A helical minibinder against nucleoside 2-deoxyribosyltransferase

The binder covered a largely helical surface of nucleoside 2-deoxyribosyltransferase, where nonpolar side chains mingle with charged ones. All structures here were computed, and every change in binding reflects how a prediction model rated that variant's interface, with nothing measured.

The target sequence: MDKKLIYIAHPFGGDDVNVKACEDLVRKLTTNCNNSYVFISPVLNFGHMYVDVDYIDGVNVCLDLLNACDGLLLANAWQTSRGCMAEYAFARAKGITIFSLKDFNL

The starting binder, 81 residues in three helices: SESSFESIFAAFERNGDDDVEEFISELKKQAAQWVKEFKAEMKGKSEEEKKQIRQRIKQYQKNFDKMVKKIRKAEKKRKKQ

Predicted starting complex, target first:
């Protein structure tokens, strides 16, 4: 069965509040929506290595992950993050399906 | 700047036009502003500190160009499908 791999675009900026919000989101999505989807968070996967000055390096690694994904989920406050804006641009460029929280009843 | 992204996002949703160049243009404006802010940090710094800031700006610009190339390559590949 081909489950869709969904990349979560969520603000981070080295902020533990954003990490906690992302953990809660992934838990809820995985519990409630896993029949057709697998969710992956670059914040949770790469966040321990993120530094403010080098965020573009982090973004480039994240784009390589997104390139392997079938969808992009725009999480809360995504439009306040330059990293999320780059992810959005890449998704539109490649034709990756873009989801909102509403698409998962959140 | 935030309102610029919101405008571009809304236009993408309305049109279905997948030209990402306006989005890249907005990202470039923000990168230029960050470079300006880094340069302003040199004021009052030692020559050694200024040299370190210049190296960081150069690396930032190089990585930013790499990011834009990834986006454009993805668009070019998609349009060939």
């Amino acid at each position: 069965m081909d489950k869709k791999l969904i990349y979560i675009a969520h603000p981070f900026g080295g902020d533990d509040v954003n990490v906690k919000a992302c953990e809660d989101l992934v838990r809820k999505l995985t519990t409630n929506c896993n029949n057709s989807y697998v969710f992956i968070s670059p914040v949770l996967n790469f966040g321990h290595m993120y530094v403010d000055v080098d965020y573009i390096d982090g973004v480039n690694v994240c784009l390589d992950l997104l390139n392997a994904c079938d969808g992009l989920l725009l999480a809360n406050a995504w439009q306040t993050s330059r990293g999320c804006m780059a992810e959005y641009a890449f998704a539109r460029a490649k034709g990756i399906t873009i989801f909102s929280l509403k698409d998962f009843n959140l | 700047s935030e309102s610029s992204f919101e405008s571009i996002f809304a236009a993408f949703e309305r049109n279905g036009d997948d030209d990402v160049e306006e989005f890249i243009s907005e990202l470039k404006k923000q990168a230029a502003q960050w470079v300006k802010e880094f340069k302003a940090e040199m004021k009052g710094k030692s020559e050694e500190e200024k040299k370190q800031i210049r190296q960081r700006i150069k690396q930032y610009q190089k990585n930013f160009d790499k990011m834009v190339k990834k986006i454009r390559k993805a668009e070019k590949k998609r349009k060939k499908q």

The binder's first two helices lay against the target's Met85, Tyr88, Ala89 and Arg92, while its third ran from the target's Ile56 and Asn60 to Phe90, Ala93 and Lys94. Each step mutated the running best, initially this starting binder, and was compared with it.

The first step, p.Ala74Gly, was predicted to diminish binding sharply. Ala74, in the binder's third helix, had nestled against the target's Phe90, Ala93 and Lys94; with glycine, the complex could not be modelled with confidence. Losing the methyl group probably cost both close packing and helix stability.

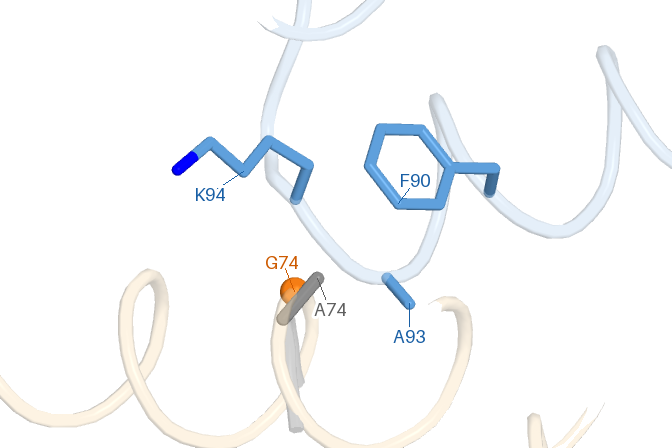
The p.Ala74Gly site beside target Phe90, Ala93 and Lys94, with the old side chain gray, the new one orange and target residues blue. The close-ups each come from a single predicted structure, whose polar contacts are dashed; the description keeps to bonds found in a majority of the models.

With p.Val20Ile + p.Trp34Asp + p.Asn63Asp + p.Val68Ile, computed binding went up. In the second helix, Trp34 had only grazed the target's Arg82, whereas aspartate formed a salt bridge with it, a plausible source of the gain. Binder Ile20 kept valine's contact with target Ala93 but not Arg92. Binder Asp63 retained a backbone hydrogen bond to target Asn60, though its charge now sat near target Asp57, and position 68 stayed off the interface. No mutation could be credited alone, and all four entered the running best.

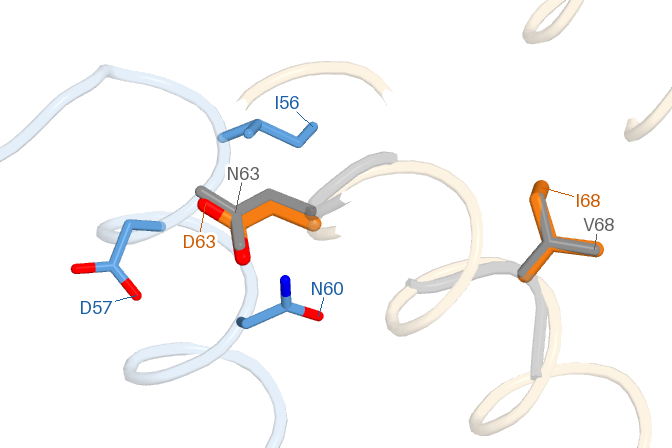
The p.Asn63Asp and p.Val68Ile sites, with target Ile56, Asp57 and Asn60.

Next, p.Asn15Thr left computed binding about level. Neither side chain at this first-helix position made lasting contact with the target, and the mutation was not kept.

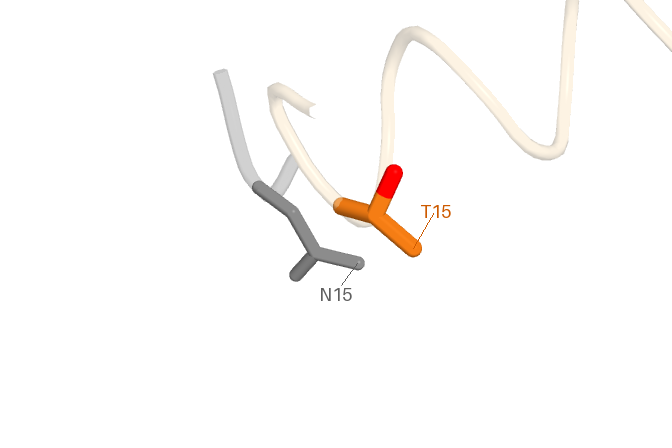
The p.Asn15Thr site, with no target residue near enough to draw.

Step four, p.Leu27Phe, was predicted to boost binding. Leucine in the second helix had rested on the target's Met85 and Ala86, and phenylalanine also reached Ala89, which the binder's Ile71 stopped touching. Alanines leave room on a helix surface, and the broad ring probably filled it better. This variant became the running best.

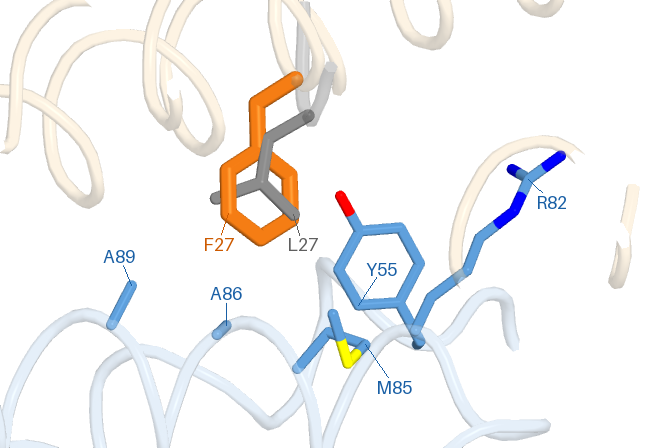
The p.Leu27Phe site among target Tyr55, Arg82, Met85, Ala86 and Ala89.

Computed binding went down steeply with p.Glu75Pro. The binder's Glu75 had leaned on target Ala93, but the proline variant had no reliable predicted placement. Proline lacks the backbone hydrogen that a helix needs, so it likely distorted this part of the third helix.

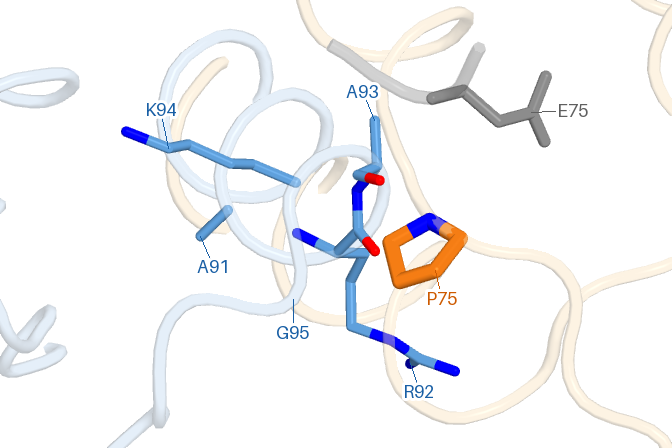
The p.Glu75Pro variant laid onto the earlier pose, near target Arg92, Ala93 and Lys94.

The combination p.Phe12Trp + p.Asp18Pro + p.Phe27Met + p.Tyr60Glu was predicted to diminish binding. Binder Trp12 added contacts with target Tyr88 and Ala89, and Pro18, in a loop, settled against target Arg92. However, Met27 gave up nearly all the ring's packing, and Glu60 traded tyrosine's contact with target Ile56 for a place beside the like-charged Asp54. Those costs may have outweighed the additions.

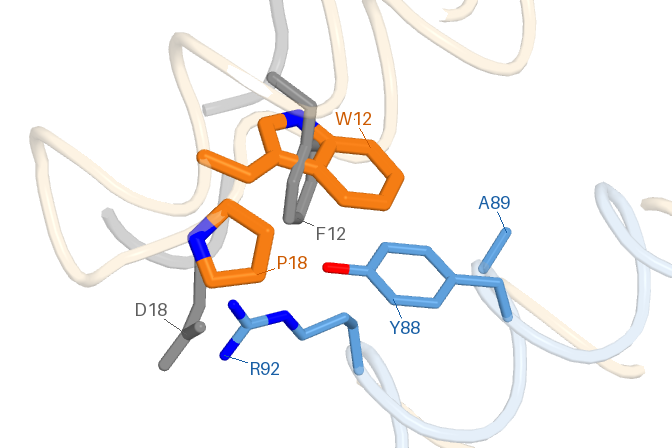
The p.Phe12Trp and p.Asp18Pro sites, with target Tyr88, Ala89 and Arg92.

For p.Ile8Leu + p.Asp34Trp + p.Asp63Ile + p.Phe64Tyr, computed binding went down a long way. Restoring tryptophan at binder position 34 replaced the salt bridge with packing on target Ile56 and Arg82. Binder Ile63 removed the like-charge pairing with target Asp57, Tyr64 touched target Ile56 as phenylalanine had, and position 8 remained out of contact. The lost bridge was a reasonable suspect, though it was not tested alone.

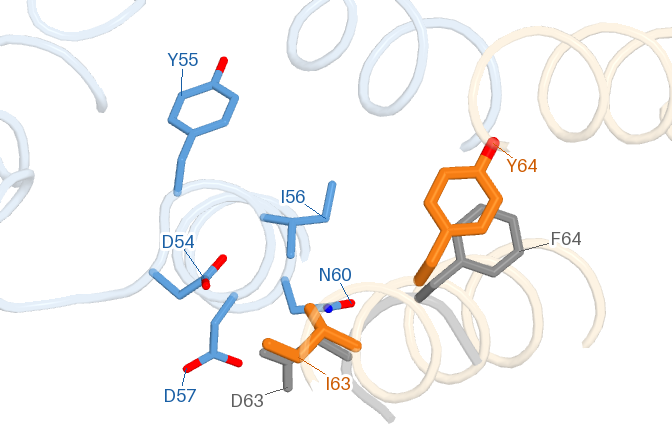
The p.Asp63Ile and p.Phe64Tyr sites, with target Ile56, Asp57 and Asn60.

Step eight, p.Glu6Ala + p.Ala11Glu + p.Gln30Met + p.Phe38Met, was predicted to diminish binding. The binder's Gln30 had lain against target Arg82, which methionine only brushed, and Met38 lost phenylalanine's faint contact with target Asp54. Positions 6 and 11 stayed clear of the target. These small shifts explained the result only partly.

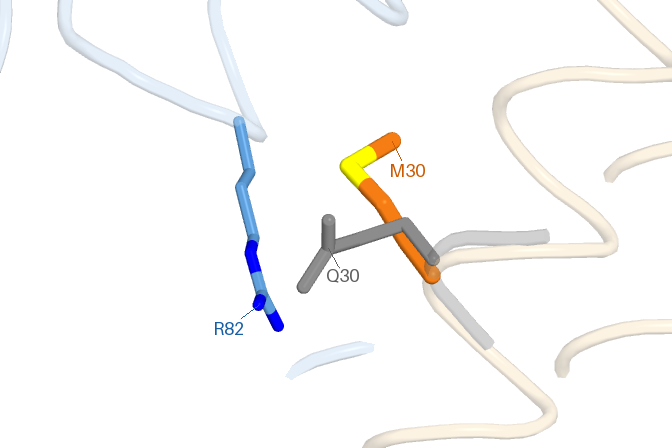
The p.Gln30Met site beside target Arg82.

Computed binding went down heavily after p.Glu13Ser + p.Phe23Leu + p.Phe27Tyr + p.Asp34Glu. Binder Glu34 preserved the bridge to target Arg82, but Ser13 lost glutamate's hydrogen bond to target Tyr88 and salt bridge with Arg92. Of the target residues under the two phenylalanines, Leu23 retained only Ala89 and Tyr27 only Ala86, so neither covered Met85. Leucine may have been too small, and tyrosine's hydroxyl awkward on this nonpolar patch.

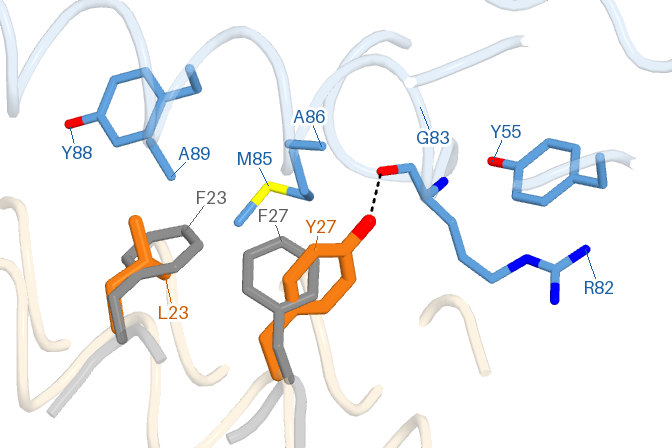
The p.Phe27Tyr and p.Phe23Leu sites, with target Met85, Ala86, Tyr88 and Ala89.

The tenth step, p.Phe5Trp + p.Phe12Ile + p.Phe27Met + p.Phe64Leu, was predicted to diminish binding greatly. Binder Trp5 kept target Met85 but released Arg82, Ile12 scarcely reached target Arg92, and Met27 held only target Ala86. Leu64 still met target Ile56, while the polar contacts of binder Glu13 disappeared. Thinner aromatic packing was a likely cause.

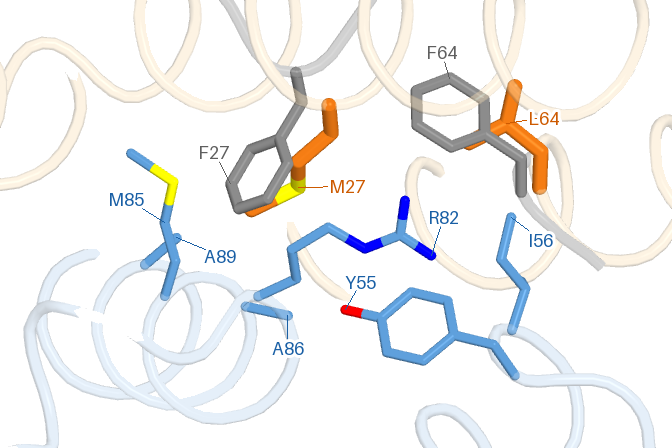
The p.Phe27Met and p.Phe64Leu sites, with target Ile56, Met85, Ala86 and Ala89.

With p.Phe9Met + p.Glu13Gln + p.Tyr60Arg + p.Asp63Met, computed binding went far down. Binder Met9 kept target Trp78 but lost Tyr88, and neutral Gln13 made neither of glutamate's polar contacts. Arg60 left target Ile56 for a salt bridge with Asp54, and Met63 packed on target Asp57 without repulsion. Better charge matching there apparently could not offset the losses.

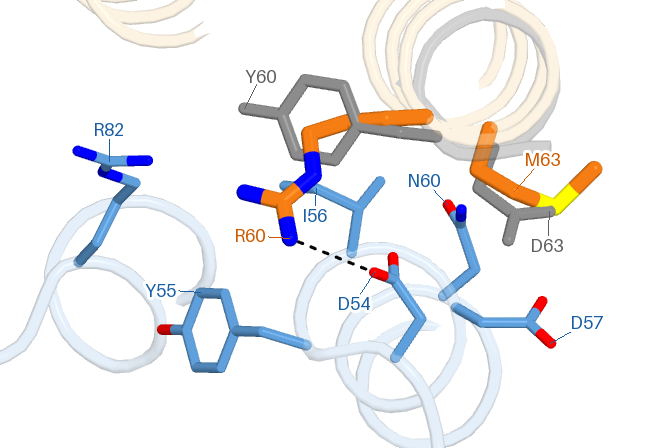
The p.Asp63Met and p.Tyr60Arg sites, with target Asp54, Ile56, Asp57 and Asn60.

Computed binding was essentially unchanged by p.Glu75Asp, which was not retained. The shorter acid still rested on target Ala93, suggesting that proline's earlier problem lay in the backbone. Binder Glu13 also lost its bonds to target Tyr88 and Arg92 here, so those may not be essential.

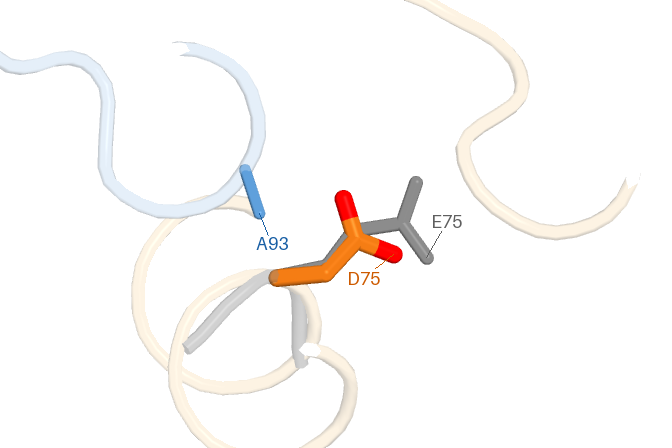
The p.Glu75Asp site beside target Ala93.

Then p.Phe12Tyr + p.Asp34Gly + p.Lys70Leu + p.Ala74Lys was predicted to diminish binding severely. The binder took a different position, with Tyr12 off target Arg92 and Gly34 unable to bridge to target Arg82. Lys70 had lain along target Asn60 and Leu63 and paired with Asp64, all of which leucine lost. Lys74 made no lasting contact and was perhaps too long for alanine's niche.

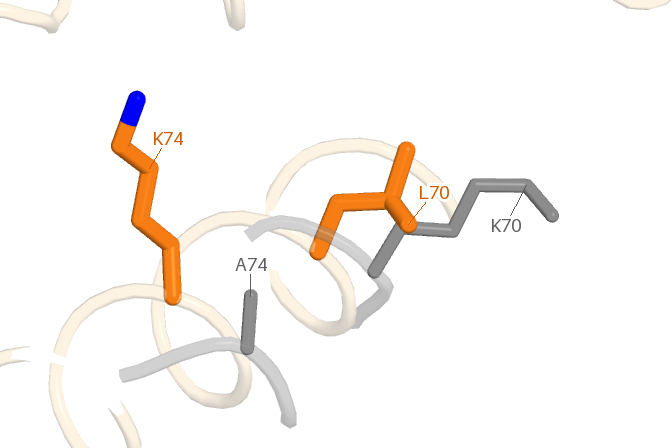
The p.Lys70Leu and p.Ala74Lys sites, with the old binder laid onto the new pose and no target residue in range.

Step fourteen, p.Ile24Val, made no real difference to computed binding. This second-helix position stayed off the target with either side chain, and the running best kept isoleucine.

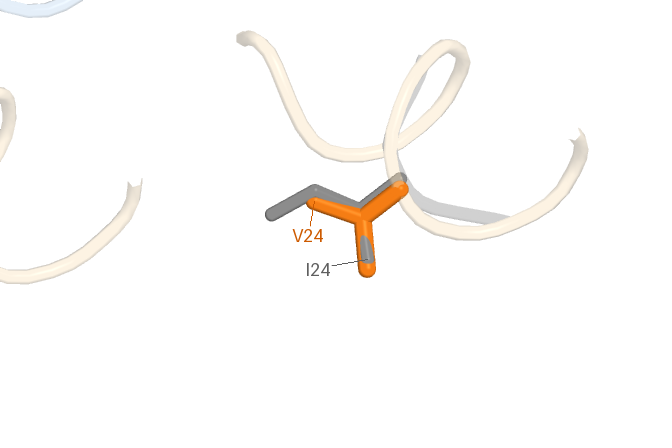
The p.Ile24Val site, with no target residue close enough to show.

Computed binding went down with p.Arg78His. Near the end of the third helix, arginine had packed on target Ala93 and Lys94 and hydrogen-bonded to the Ala93 backbone. Histidine bonded to the Lys94 backbone instead and shifted toward Gly95, while binder Glu13 lost its salt bridge. A long, positive side chain probably suits the exposed carbonyls at the end of this target helix better.

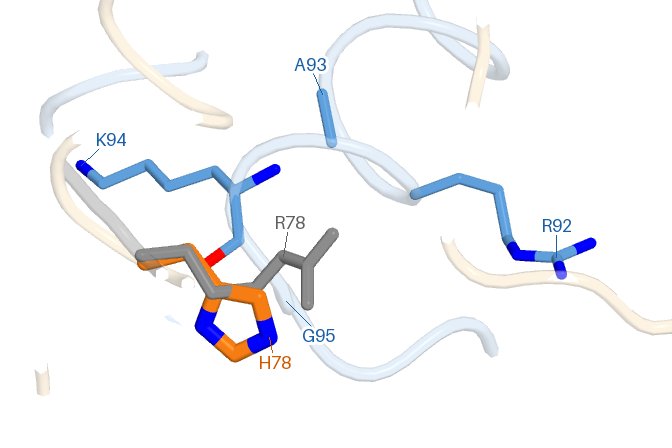
The p.Arg78His site, with target Arg92, Ala93, Lys94 and Gly95.

The set p.Glu13Arg + p.Asp18Ala + p.Asp63Lys + p.Glu75Asn was predicted to diminish binding substantially. The binder shifted: positions 13, 18 and 75 lost touch with the target, Lys63 merely skimmed target Asn60, and Lys70 slipped off target Asn60 and Leu63. Repulsion between binder Arg13 and target Arg92 may have contributed.

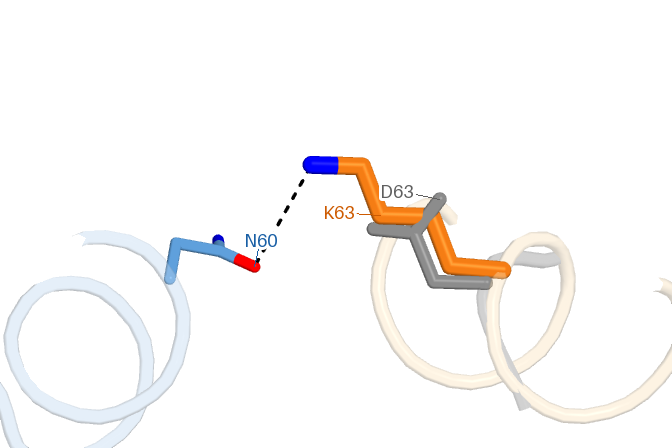
The p.Asp63Lys site near target Asn60, with the old binder laid onto the new pose.

Following p.Glu2His + p.Glu13Lys + p.Phe23Pro + p.Phe38Ile, computed binding went down. None of the new residues made lasting target contact. Binder Pro23 gave up the ring's hold on target Met85, Tyr88 and Ala89, and Lys13 lost glutamate's polar bonds. New contacts from binder Phe5 to target Thr80 and from Phe12 to target Ala89 may have cushioned the fall.

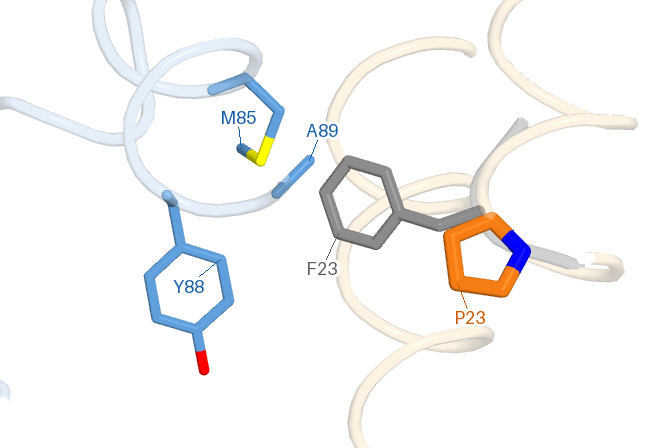
The p.Phe23Pro site, with target Met85, Tyr88 and Ala89.

Step eighteen, p.Glu2Arg + p.Phe12Tyr + p.Gln30Leu + p.Ile71Val, was predicted to diminish binding markedly. Binder Tyr12 gained packing on target Tyr88 and a hydrogen bond to the Arg92 backbone, Val71 still met target Phe90, and position 2 stayed out of contact. Leu30 loosened from target Arg82, and binder Met67 left target Val59. The contacts did not account for so large a drop.

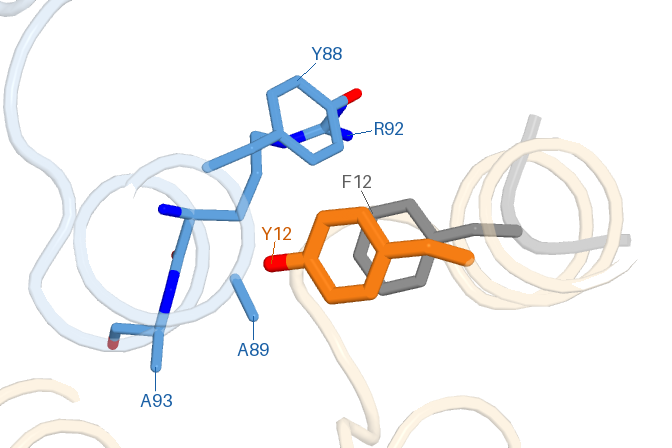
The p.Phe12Tyr site, with target Tyr88, Ala89, Arg92 and Ala93.

With p.Phe5Lys + p.Asp18Met + p.Lys66Val + p.Glu75Lys, computed binding went down. Binder Met18 gained a backbone hydrogen bond to target Arg92 and Val66 stayed on target Asn60, but Lys75 hardly reached target Ala93. Lys5 abandoned target Arg82 and Met85, and binder Phe9 moved from target Trp78 and Tyr88 onto Met85. Putting a charge in place of the ring probably unsettled the first helix's packing.

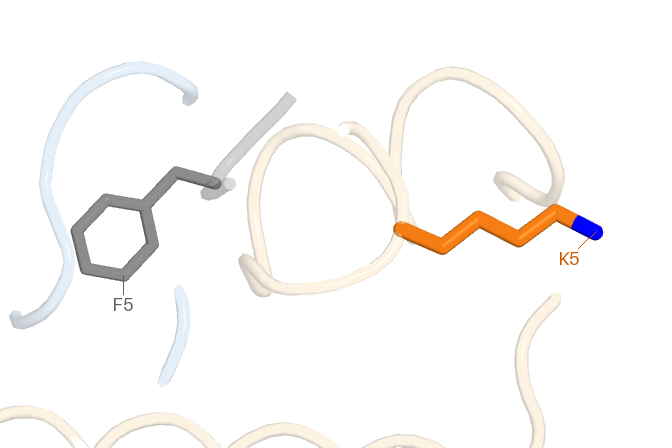
The p.Phe5Lys site, with the old binder laid onto the new pose and no target residue nearby.

The best design overall therefore came from step four and carried p.Val20Ile + p.Leu27Phe + p.Trp34Asp + p.Asn63Asp + p.Val68Ile. Its interface was modelled with confidence, and its computed binding was far above that of the start.

Its sequence: SESSFESIFAAFERNGDDDIEEFISEFKKQAAQDVKEFKAEMKGKSEEEKKQIRQRIKQYQKDFDKMIKKIRKAEKKRKKQ

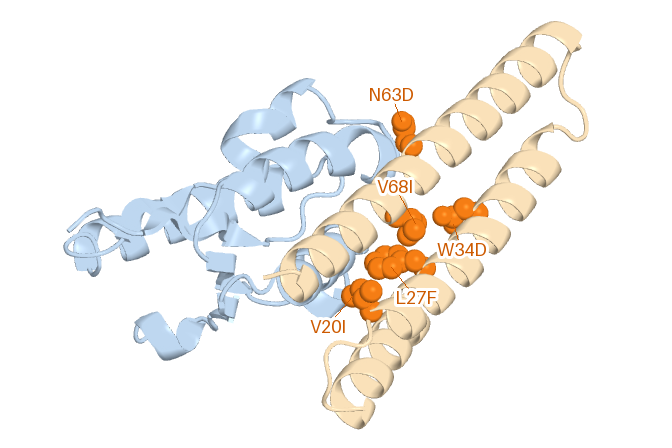
The whole final complex, with the target pale blue, the binder pale orange and side chains that differ from the start as orange spheres.

The predictions favored aromatic cover for the target's Met85, Ala86, Tyr88 and Ala89. Phenylalanine at binder position 27 had the most direct support, with those at 5, 9, 12 and 23 extending the cover from target Trp78 to Arg92. Binder Tyr60, Phe64 and Met67 similarly covered target Ile56. Around these patches, the favored design paired an acid at 34 with target Arg82, Lys70 with target Asp64 and, less certainly, Glu13 with target Arg92, although those positions changed only alongside others.

Against the target's Phe90, Ala93 and Lys94, the predictions favored a small alanine at binder position 74, an unbroken helix through 75, and arginine at 78 reaching the target backbone. They argued against glycine at 74, proline at 75 and histidine at 78, and, on evidence from combined mutations, against trading the interface rings for smaller or charged side chains, even when new contacts appeared elsewhere.